The target is a DivIVA domain-containing protein from Aeromicrobium. The site of interest spans helices and neighbouring loops, combining a hydrophobic patch with acidic side chains and exposed backbone.

Target sequence: MSGPVFRTTRWRTGYRVDDVDDFLADVLPRVTDRPDPALAERIVQARFATVHLGAGYDMSDVDAYLDDLVGRVGGPPAPGA

Starting design, a 66-residue minibinder: SLEEEIEEIIDEIEQRIRVFRRKMKLLAASGGGSASEVERAFEAFMEEIFEALKRLIAAIRKLEKQ

The two are predicted to dock like this:
């Protein structure tokens, strides 16, 4: 399976889909197995417009993905490299 | 409306908390970060939250006058 899959919201605030998709389309191709502190900081500072009605991405799903991603991008090099 | 303004400020506060959490996870992943990096991140976070809370209190006071 390619790329992350986020649940969409209906009855609560979610992240604007285009903002999240545009951000990940820019960031994910730059992720490698080597630490990249500048990219990690971009991920740390990511903010997305919210939507209160209509479809948005579930904020918990997006936040959990970004939390994991920042650890991988900014953490120590992969062992055995 | 005042209710919409209050909701927007709460959304801003929640996003600031999420950004701060990601910063702390990054510092932990990179070996804990230096004490000065943690201190600067915390100070920036607290300043931003304090300003948002001042705006929230002001909005709530306006709503109480209705």
């Amino acid at each position: 399976m390619s790329g992350p899959v986020f649940r969409t919201t209906r009855w609560r605030t979610g992240y604007r889909v285009d903002d999240v998709d545009d951000f990940l389309a820019d960031v994910l191709p730059r992720v490698t197995d080597r630490p990249d502190p500048a990219l990690a900081e971009r991920i740390v500072q990511a903010r997305f417009a919210t939507v209160h009605l209509g479809a948005g991405y579930d904020m918990s799903d997006v936040d959990a993905y970004l939390d994991d991603l920042v650890g991988r991008v900014g953490g120590p090099p992969a062992p055995g490299a | 409306s005042l209710e919409e303004e209050i909701e927007e400020i709460i959304d801003e506060i929640e996003q600031r908390i999420r950004v701060f959490r990601r910063k702390m996870k990054l510092l932990a992943a990179s070996g804990g970060g230096s004490a000065s990096e943690v201190e600067r991140a915390f100070e920036a976070f607290m300043e931003e939250i304090f300003e948002a809370l001042k705006r929230l209190i002001a909005a709530i006071r306006k709503l109480e006058k209705q």

None of these binders was made or assayed, so all structures and binding effects are predictions.

The binder lays its first helix along the site. At one end, its Glu7 and Asp11 hydrogen-bond to target His52. In the middle, its Arg22 hydrogen-bonds to the target backbone, while its Arg18, Arg21 and Lys23 pair with target Asp63, Asp67 and Glu41, respectively. Farther along, its Leu26 rests on the hydrophobic patch. Every replacement is made in the binder and judged against the baseline, the best design so far.

## Trial 1: positions 25 and 26

Lys25 to Ser with Leu26 to Arg is predicted to weaken binding greatly. In the baseline, Lys25 lies against target Asp67, and Leu26 sits among target Ala40, Val44, Val70 and Gly74. The variant has no reliable placement on the target. Putting a charge on a nonpolar patch is a plausible cause, though the serine may contribute.

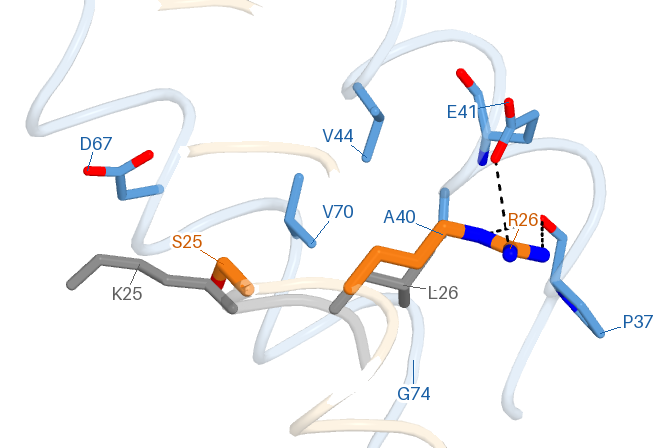
Leu26 to Arg and Lys25 to Ser near target Val44, Asp67 and Val70, with old side chains gray, new ones orange and target residues blue. In every panel, a dashed line is a polar contact in that particular model; a bond that most other predictions lack is treated as absent in the text.

## Trial 2: positions 21 and 25

With Arg21 to Ile and Lys25 to Arg, the modelled interaction gets weaker. Both original residues meet target Asp67, Arg21 through a salt bridge that isoleucine cannot form. Arginine preserves the charge at position 25, but the complex is too uncertain to show how it is used.

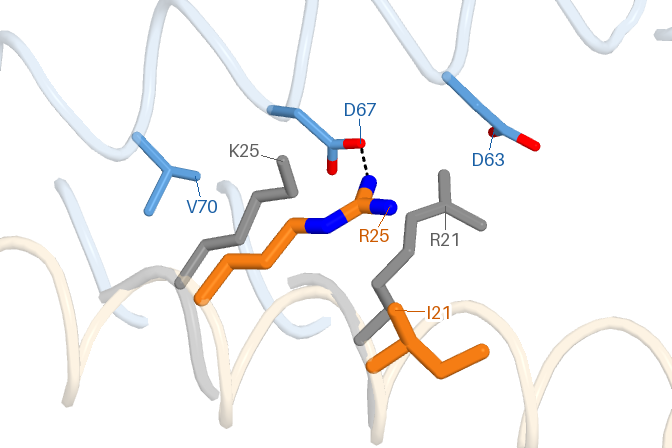
Lys25 to Arg and Arg21 to Ile beside target Asp63, Asp67 and Val70.

## Trial 3: positions 21 and 23

The design carrying Arg21 to Tyr and Lys23 to Leu is expected to be a much weaker binder. The original side chains form salt bridges to target Asp67 and Glu41. No dependable binding mode emerges, but removing positive charge opposite this acidic surface could explain the decline.

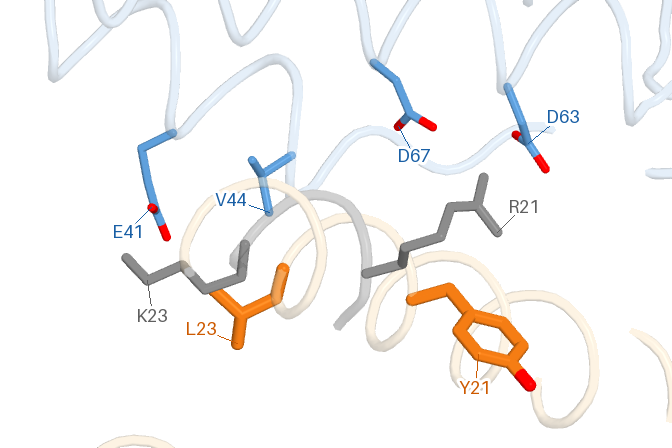
Lys23 to Leu and Arg21 to Tyr with target Glu41, Val44 and Asp67.

## Trial 4: positions 26 and 30

For Leu26 to Ile with Ser30 to Tyr, the predicted effect is strongly negative. Leu26 covers the hydrophobic patch, whereas Ser30 only grazes target Gly74. Isoleucine branches closer to the backbone than leucine, and tyrosine is far bulkier than serine. Either could spoil the fit, although the new contacts cannot be assigned.

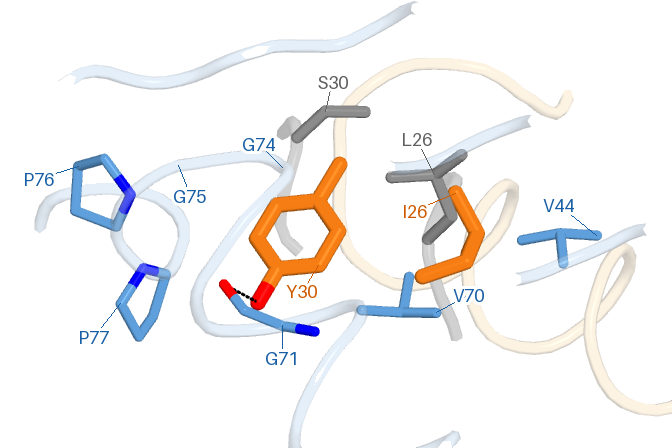
Leu26 to Ile and Ser30 to Tyr near target Val44, Val70 and Gly74.

## Trial 5: positions 11 and 22

Asp11 to Pro and Arg22 to Ile make the modelled interaction far weaker. Asp11 normally hydrogen-bonds to target His52. Arg22 bonds to the backbone of target Ile43, Val44 and Ala46, lies against target Val44 and Leu66, and pairs with target Asp63. Isoleucine offers none of that polar chemistry, and proline tends to disrupt helices, so either may explain why the variant finds no convincing position.

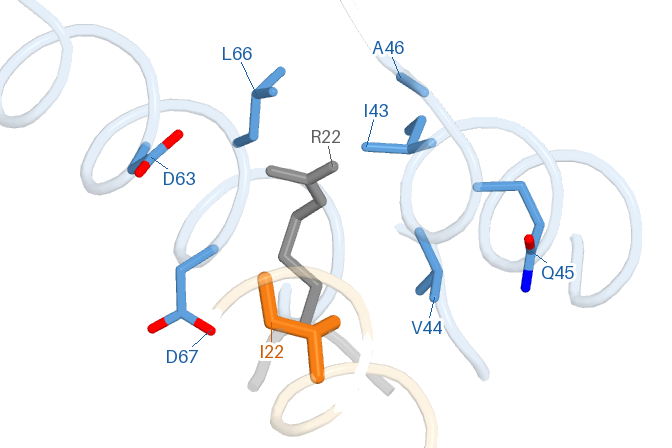
Arg22 to Ile among target Ile43, Val44, Ala46 and Asp63.

## Trial 6: positions 21 and 23

Arg21 to Gln with Lys23 to Arg leaves predicted binding about the same, and the baseline stays. Arg23 keeps the lysine's salt bridge to target Glu41 and its contact with target Val44. Gln21 makes no lasting contact, while binder Lys25 now reaches target Val70. The bridge from position 21 to target Asp67 therefore seems dispensable here, so its loss alone may not explain trials 2 and 3.

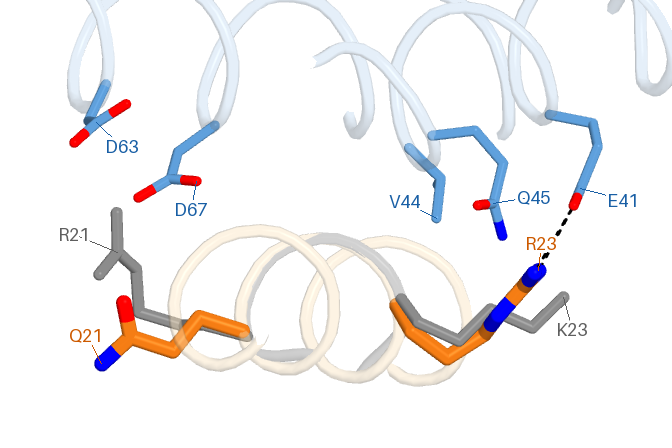
Lys23 to Arg and Arg21 to Gln beside target Glu41, Val44 and Asp67.

## Trial 7: positions 22 and 25

Combining Arg22 to His with Lys25 to Arg is predicted to weaken binding sharply. The variant's placement is unreliable, but histidine is shorter than arginine and usually neutral. It probably cannot reach the target backbone and pair with target Asp63 as Arg22 does.

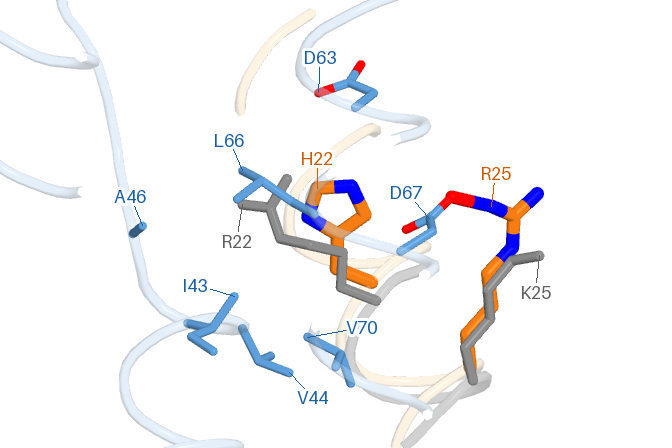
Arg22 to His and Lys25 to Arg with target Val44, Asp63 and Asp67.

## Trial 8: positions 22 and 25

Arg22 to Tyr, again with Lys25 to Arg, is expected to give a far weaker binder. The new contacts are uncertain. Tyrosine is large, but its ring and hydroxyl are unlikely to reproduce the backbone bonds of arginine's charged tip. Because Arg25 also appears in trials 2 and 7, it may share the blame.

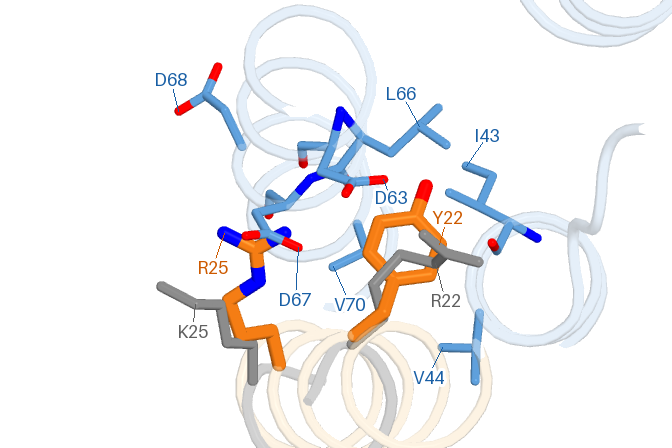
Arg22 to Tyr and Lys25 to Arg, overlaid on the baseline's pose, near target Val44, Asp63 and Asp67.

## Trial 9: positions 11 and 21

The predicted effect of Asp11 to Asn with Arg21 to Phe is negative. Asparagine could in principle keep a hydrogen bond to target His52, whereas phenylalanine would put a nonpolar ring near target Asp67. Polar glutamine was tolerated at position 21, which hints that hydrophobic groups suit it poorly, but there is no trustworthy geometry to confirm this.

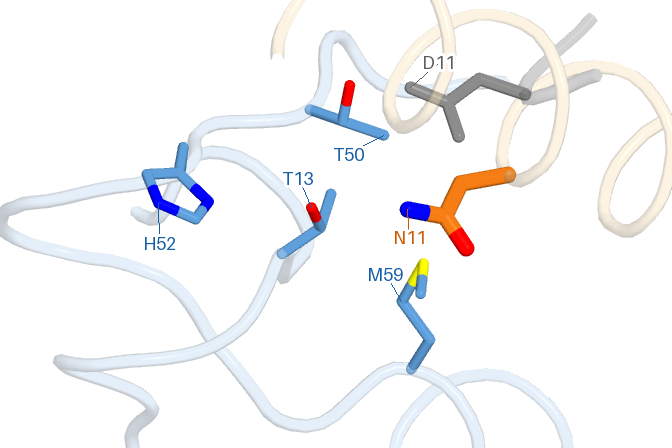
Asp11 to Asn near target Thr50 and His52.

## Trial 10: positions 22 and 26

With Arg22 to Gln and Leu26 to Phe, the modelled interaction gets much weaker. No well-defined complex results. Glutamine can donate hydrogen bonds but lacks arginine's reach and its attraction to target Asp63. Phenylalanine remains hydrophobic, yet may fit poorly between target Val44 and Val70. The starting design is still the baseline.

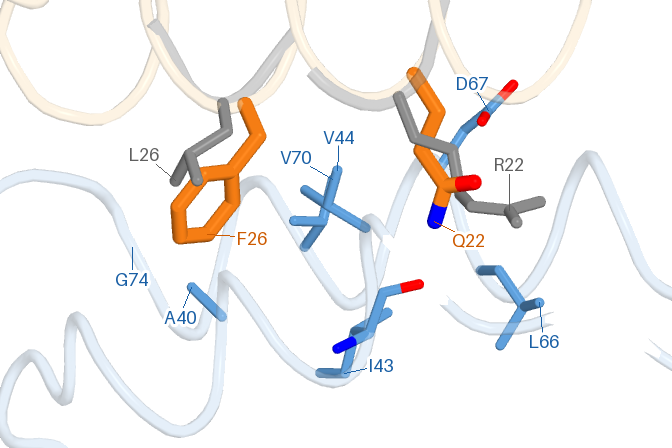
Arg22 to Gln and Leu26 to Phe, superimposed on the baseline's pose, with target Ala40, Val44 and Val70.

## Trial 11: position 14

Glu14 to Tyr is predicted to strengthen binding greatly, and it enters the baseline. The glutamate had no stable partner, whereas the tyrosine lies against target Met59 and Asp63 and hydrogen-bonds to the latter. The gain probably comes from adding a ring and a hydrogen-bond donor while removing negative charge near an acidic residue.

Neighbouring contacts shift too. Binder Asp11 meets target Thr50, binder Gln15 meets target Tyr15, and binder Arg18 pairs with target Asp67, while binder Arg21 and Arg22 lose their salt bridges.

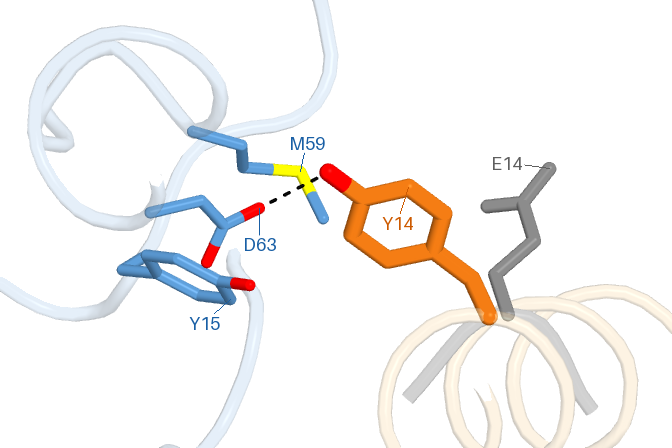
Glu14 to Tyr beside target Tyr15, Met59 and Asp63.

## Trial 12: positions 14 and 25

Tyr14 to Phe with Lys25 to Met has a strongly negative predicted effect. Phenylalanine lacks only the hydroxyl, yet loses steady contact with target Met59 and Asp63, and the salt bridges revert to their earlier arrangement. This suggests that the hydroxyl holds the ring in place. Met25 may also matter, since it merely brushes target Val70, where lysine lay against both that residue and target Asp67.

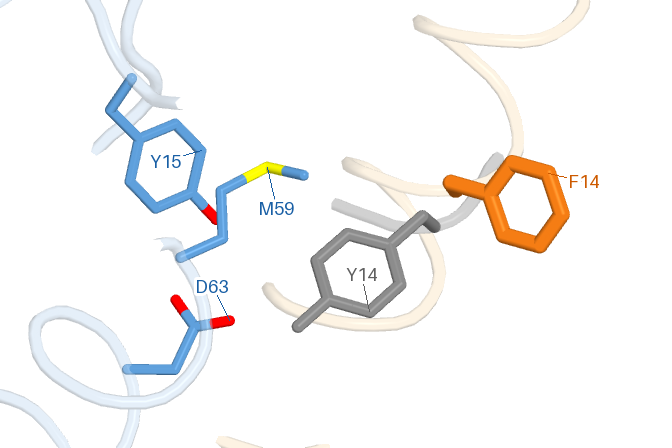
Tyr14 to Phe with target Tyr15, Met59 and Asp63.

## Trial 13: positions 29 and 58

After Ala29 to Val and Ala58 to Glu, the modelled interaction gets stronger, and both are carried forward. Ala29 only skimmed the target, but the larger valine settles against target Gly74 and Gly75, whose lack of side chains allows a close approach. Binder Lys25 also gains a hydrogen bond to the backbone of target Asp67. Position 58, on the binder's second helix, has no persistent target contact before or after, making valine the likelier, though unproven, contributor.

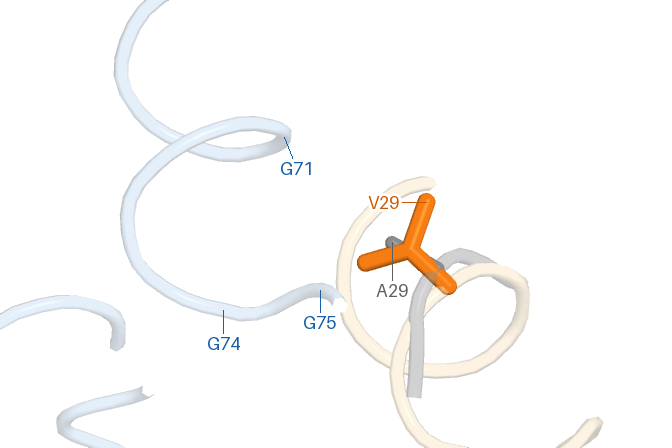
Ala29 to Val near target Gly71, Gly74 and Gly75.

## Trial 14: positions 15 and 26

A design with Gln15 to Arg and Leu26 to Ala is expected to be a much weaker binder. Gln15 lies against target Tyr15 and Arg47 and hydrogen-bonds to the backbone of target Phe48. An arginine here could be repelled by target Arg47, while alanine would cover less of target Ala40 and Val44 than leucine does. Both explanations are tentative because the variant cannot be placed with confidence.

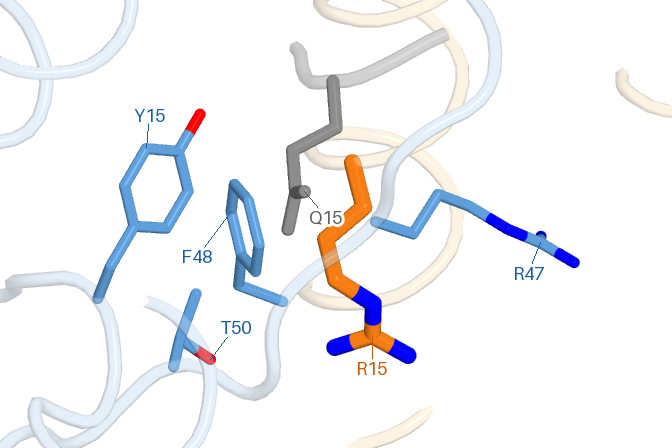
Gln15 to Arg beside target Tyr15, Arg47 and Phe48.

## Trial 15: positions 7 and 25

Glu7 to Leu with Lys25 to Ile is predicted to strengthen binding, and both join the baseline. Leu7 rests against target His52, as the glutamate did. Ile25 gives up the lysine's backbone hydrogen bond and fits against target Asp67 and Val70, while binder Arg22 regains its salt bridge to target Asp63. Nonpolar side chains may be easier to bury at these positions than charged ones, although the two contributions cannot be separated. Methionine's scant contact in trial 12 suggests that shape matters too.

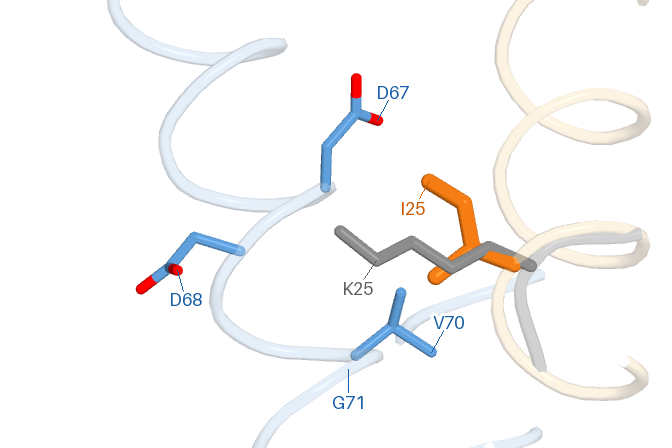
Lys25 to Ile with target Asp67, Val70 and Gly71.

## Trial 16: positions 8 and 11

For Glu8 to Asp with Asp11 to Gly, the predicted effect is about neutral, and neither is kept. Glycine loses Asp11's hydrogen bonds to target Thr50 and His52, but position 8, previously unengaged, now bonds to that histidine and may compensate. Binder Tyr14's packing and binder Arg18's salt bridge with target Asp63 also lapse, without an evident net cost.

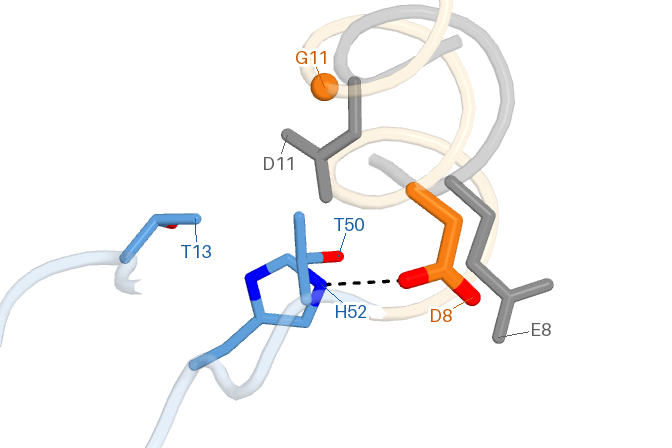
Asp11 to Gly and Glu8 to Asp near target Thr13, Thr50 and His52.

## Trial 17: position 14

Tyr14 to Ile makes the modelled interaction far weaker. Isoleucine does not maintain the contacts with target Met59 and Asp63. Binder Arg18 also loses its bridge to target Asp67, and binder Arg22 its packing against target Asp67 and Val70. This single replacement shows that a hydrophobic side chain is not sufficient here. Together with trial 12, it suggests that tyrosine's reach and hydroxyl both count.

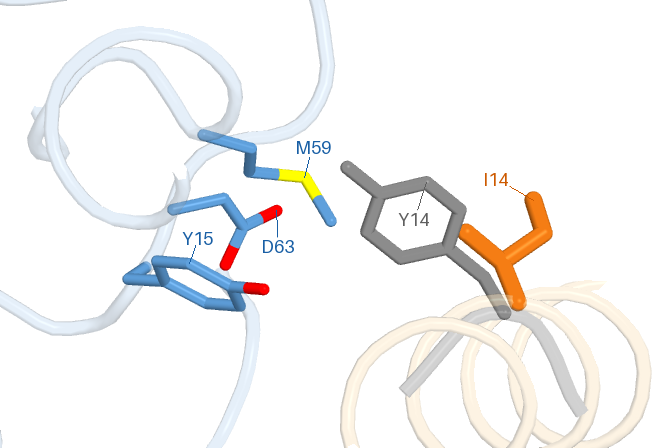
Tyr14 to Ile beside target Tyr15, Met59 and Asp63.

## Trial 18: position 8

Glu8 to Asp alone leaves the modelled interaction essentially unchanged and is not adopted. Glu8 has no regular partner, and Asp8 makes only glancing contact with target Thr50 and His52. Its hydrogen bond in trial 16 thus seems to depend on removing binder Asp11's side chain.

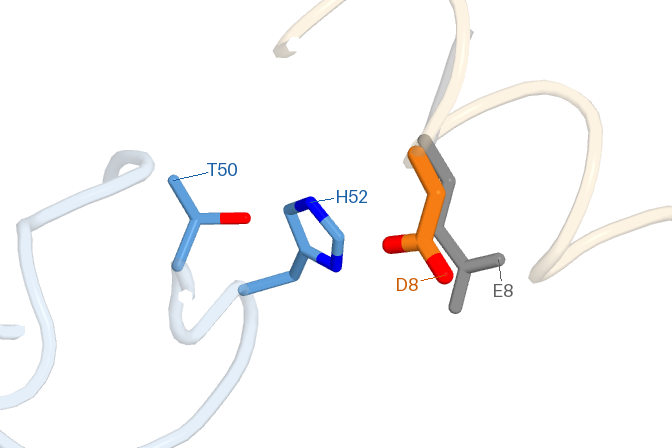
Glu8 to Asp near target Thr50 and His52.

## The resulting design

The best design comes from trial 15 and is expected to be a far stronger binder than the start. It carries Glu7 to Leu, Glu14 to Tyr, Lys25 to Ile, Ala29 to Val and Ala58 to Glu.

Final sequence: SLEEEILEIIDEIYQRIRVFRRKMILLAVSGGGSASEVERAFEAFMEEIFEALKRLIEAIRKLEKQ

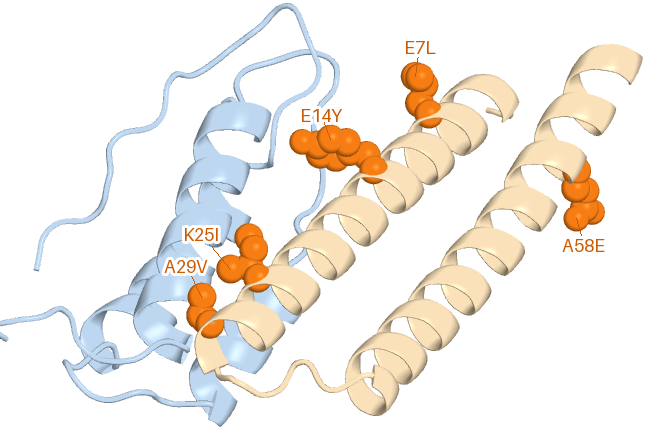
The final complex, with the target pale blue, the binder pale orange and side chains that differ from the start as orange spheres.

## What this target wants

The predictions most clearly favor tyrosine at binder position 14, where it meets target Met59 and hydrogen-bonds to target Asp63. They also favor keeping binder Arg22 against the exposed target backbone, binder Leu26 on the patch around target Val44, and binder Gln15 beside target Phe48. Every variant altering those three is predicted to bind far more weakly, though each carries a second replacement.

Around this core, the favored binder has branched nonpolar side chains at positions 7, 25 and 29, facing target His52, Val70 and Gly74, respectively. It keeps positive charge at position 18, opposite target Asp63 and Asp67, and at position 23, where lysine or arginine can pair with target Glu41. Binder positions 8, 11 and 21 allow some variation.

The predictions argue against exchanging binder Tyr14 for a purely hydrophobic residue. With less certainty, because the replacements came in pairs, they also discourage changing the size, shape or charge of binder residues 22 and 26, placing hydrophobic or aromatic groups at position 21, adding positive charge at position 15, and putting proline in the binding helix.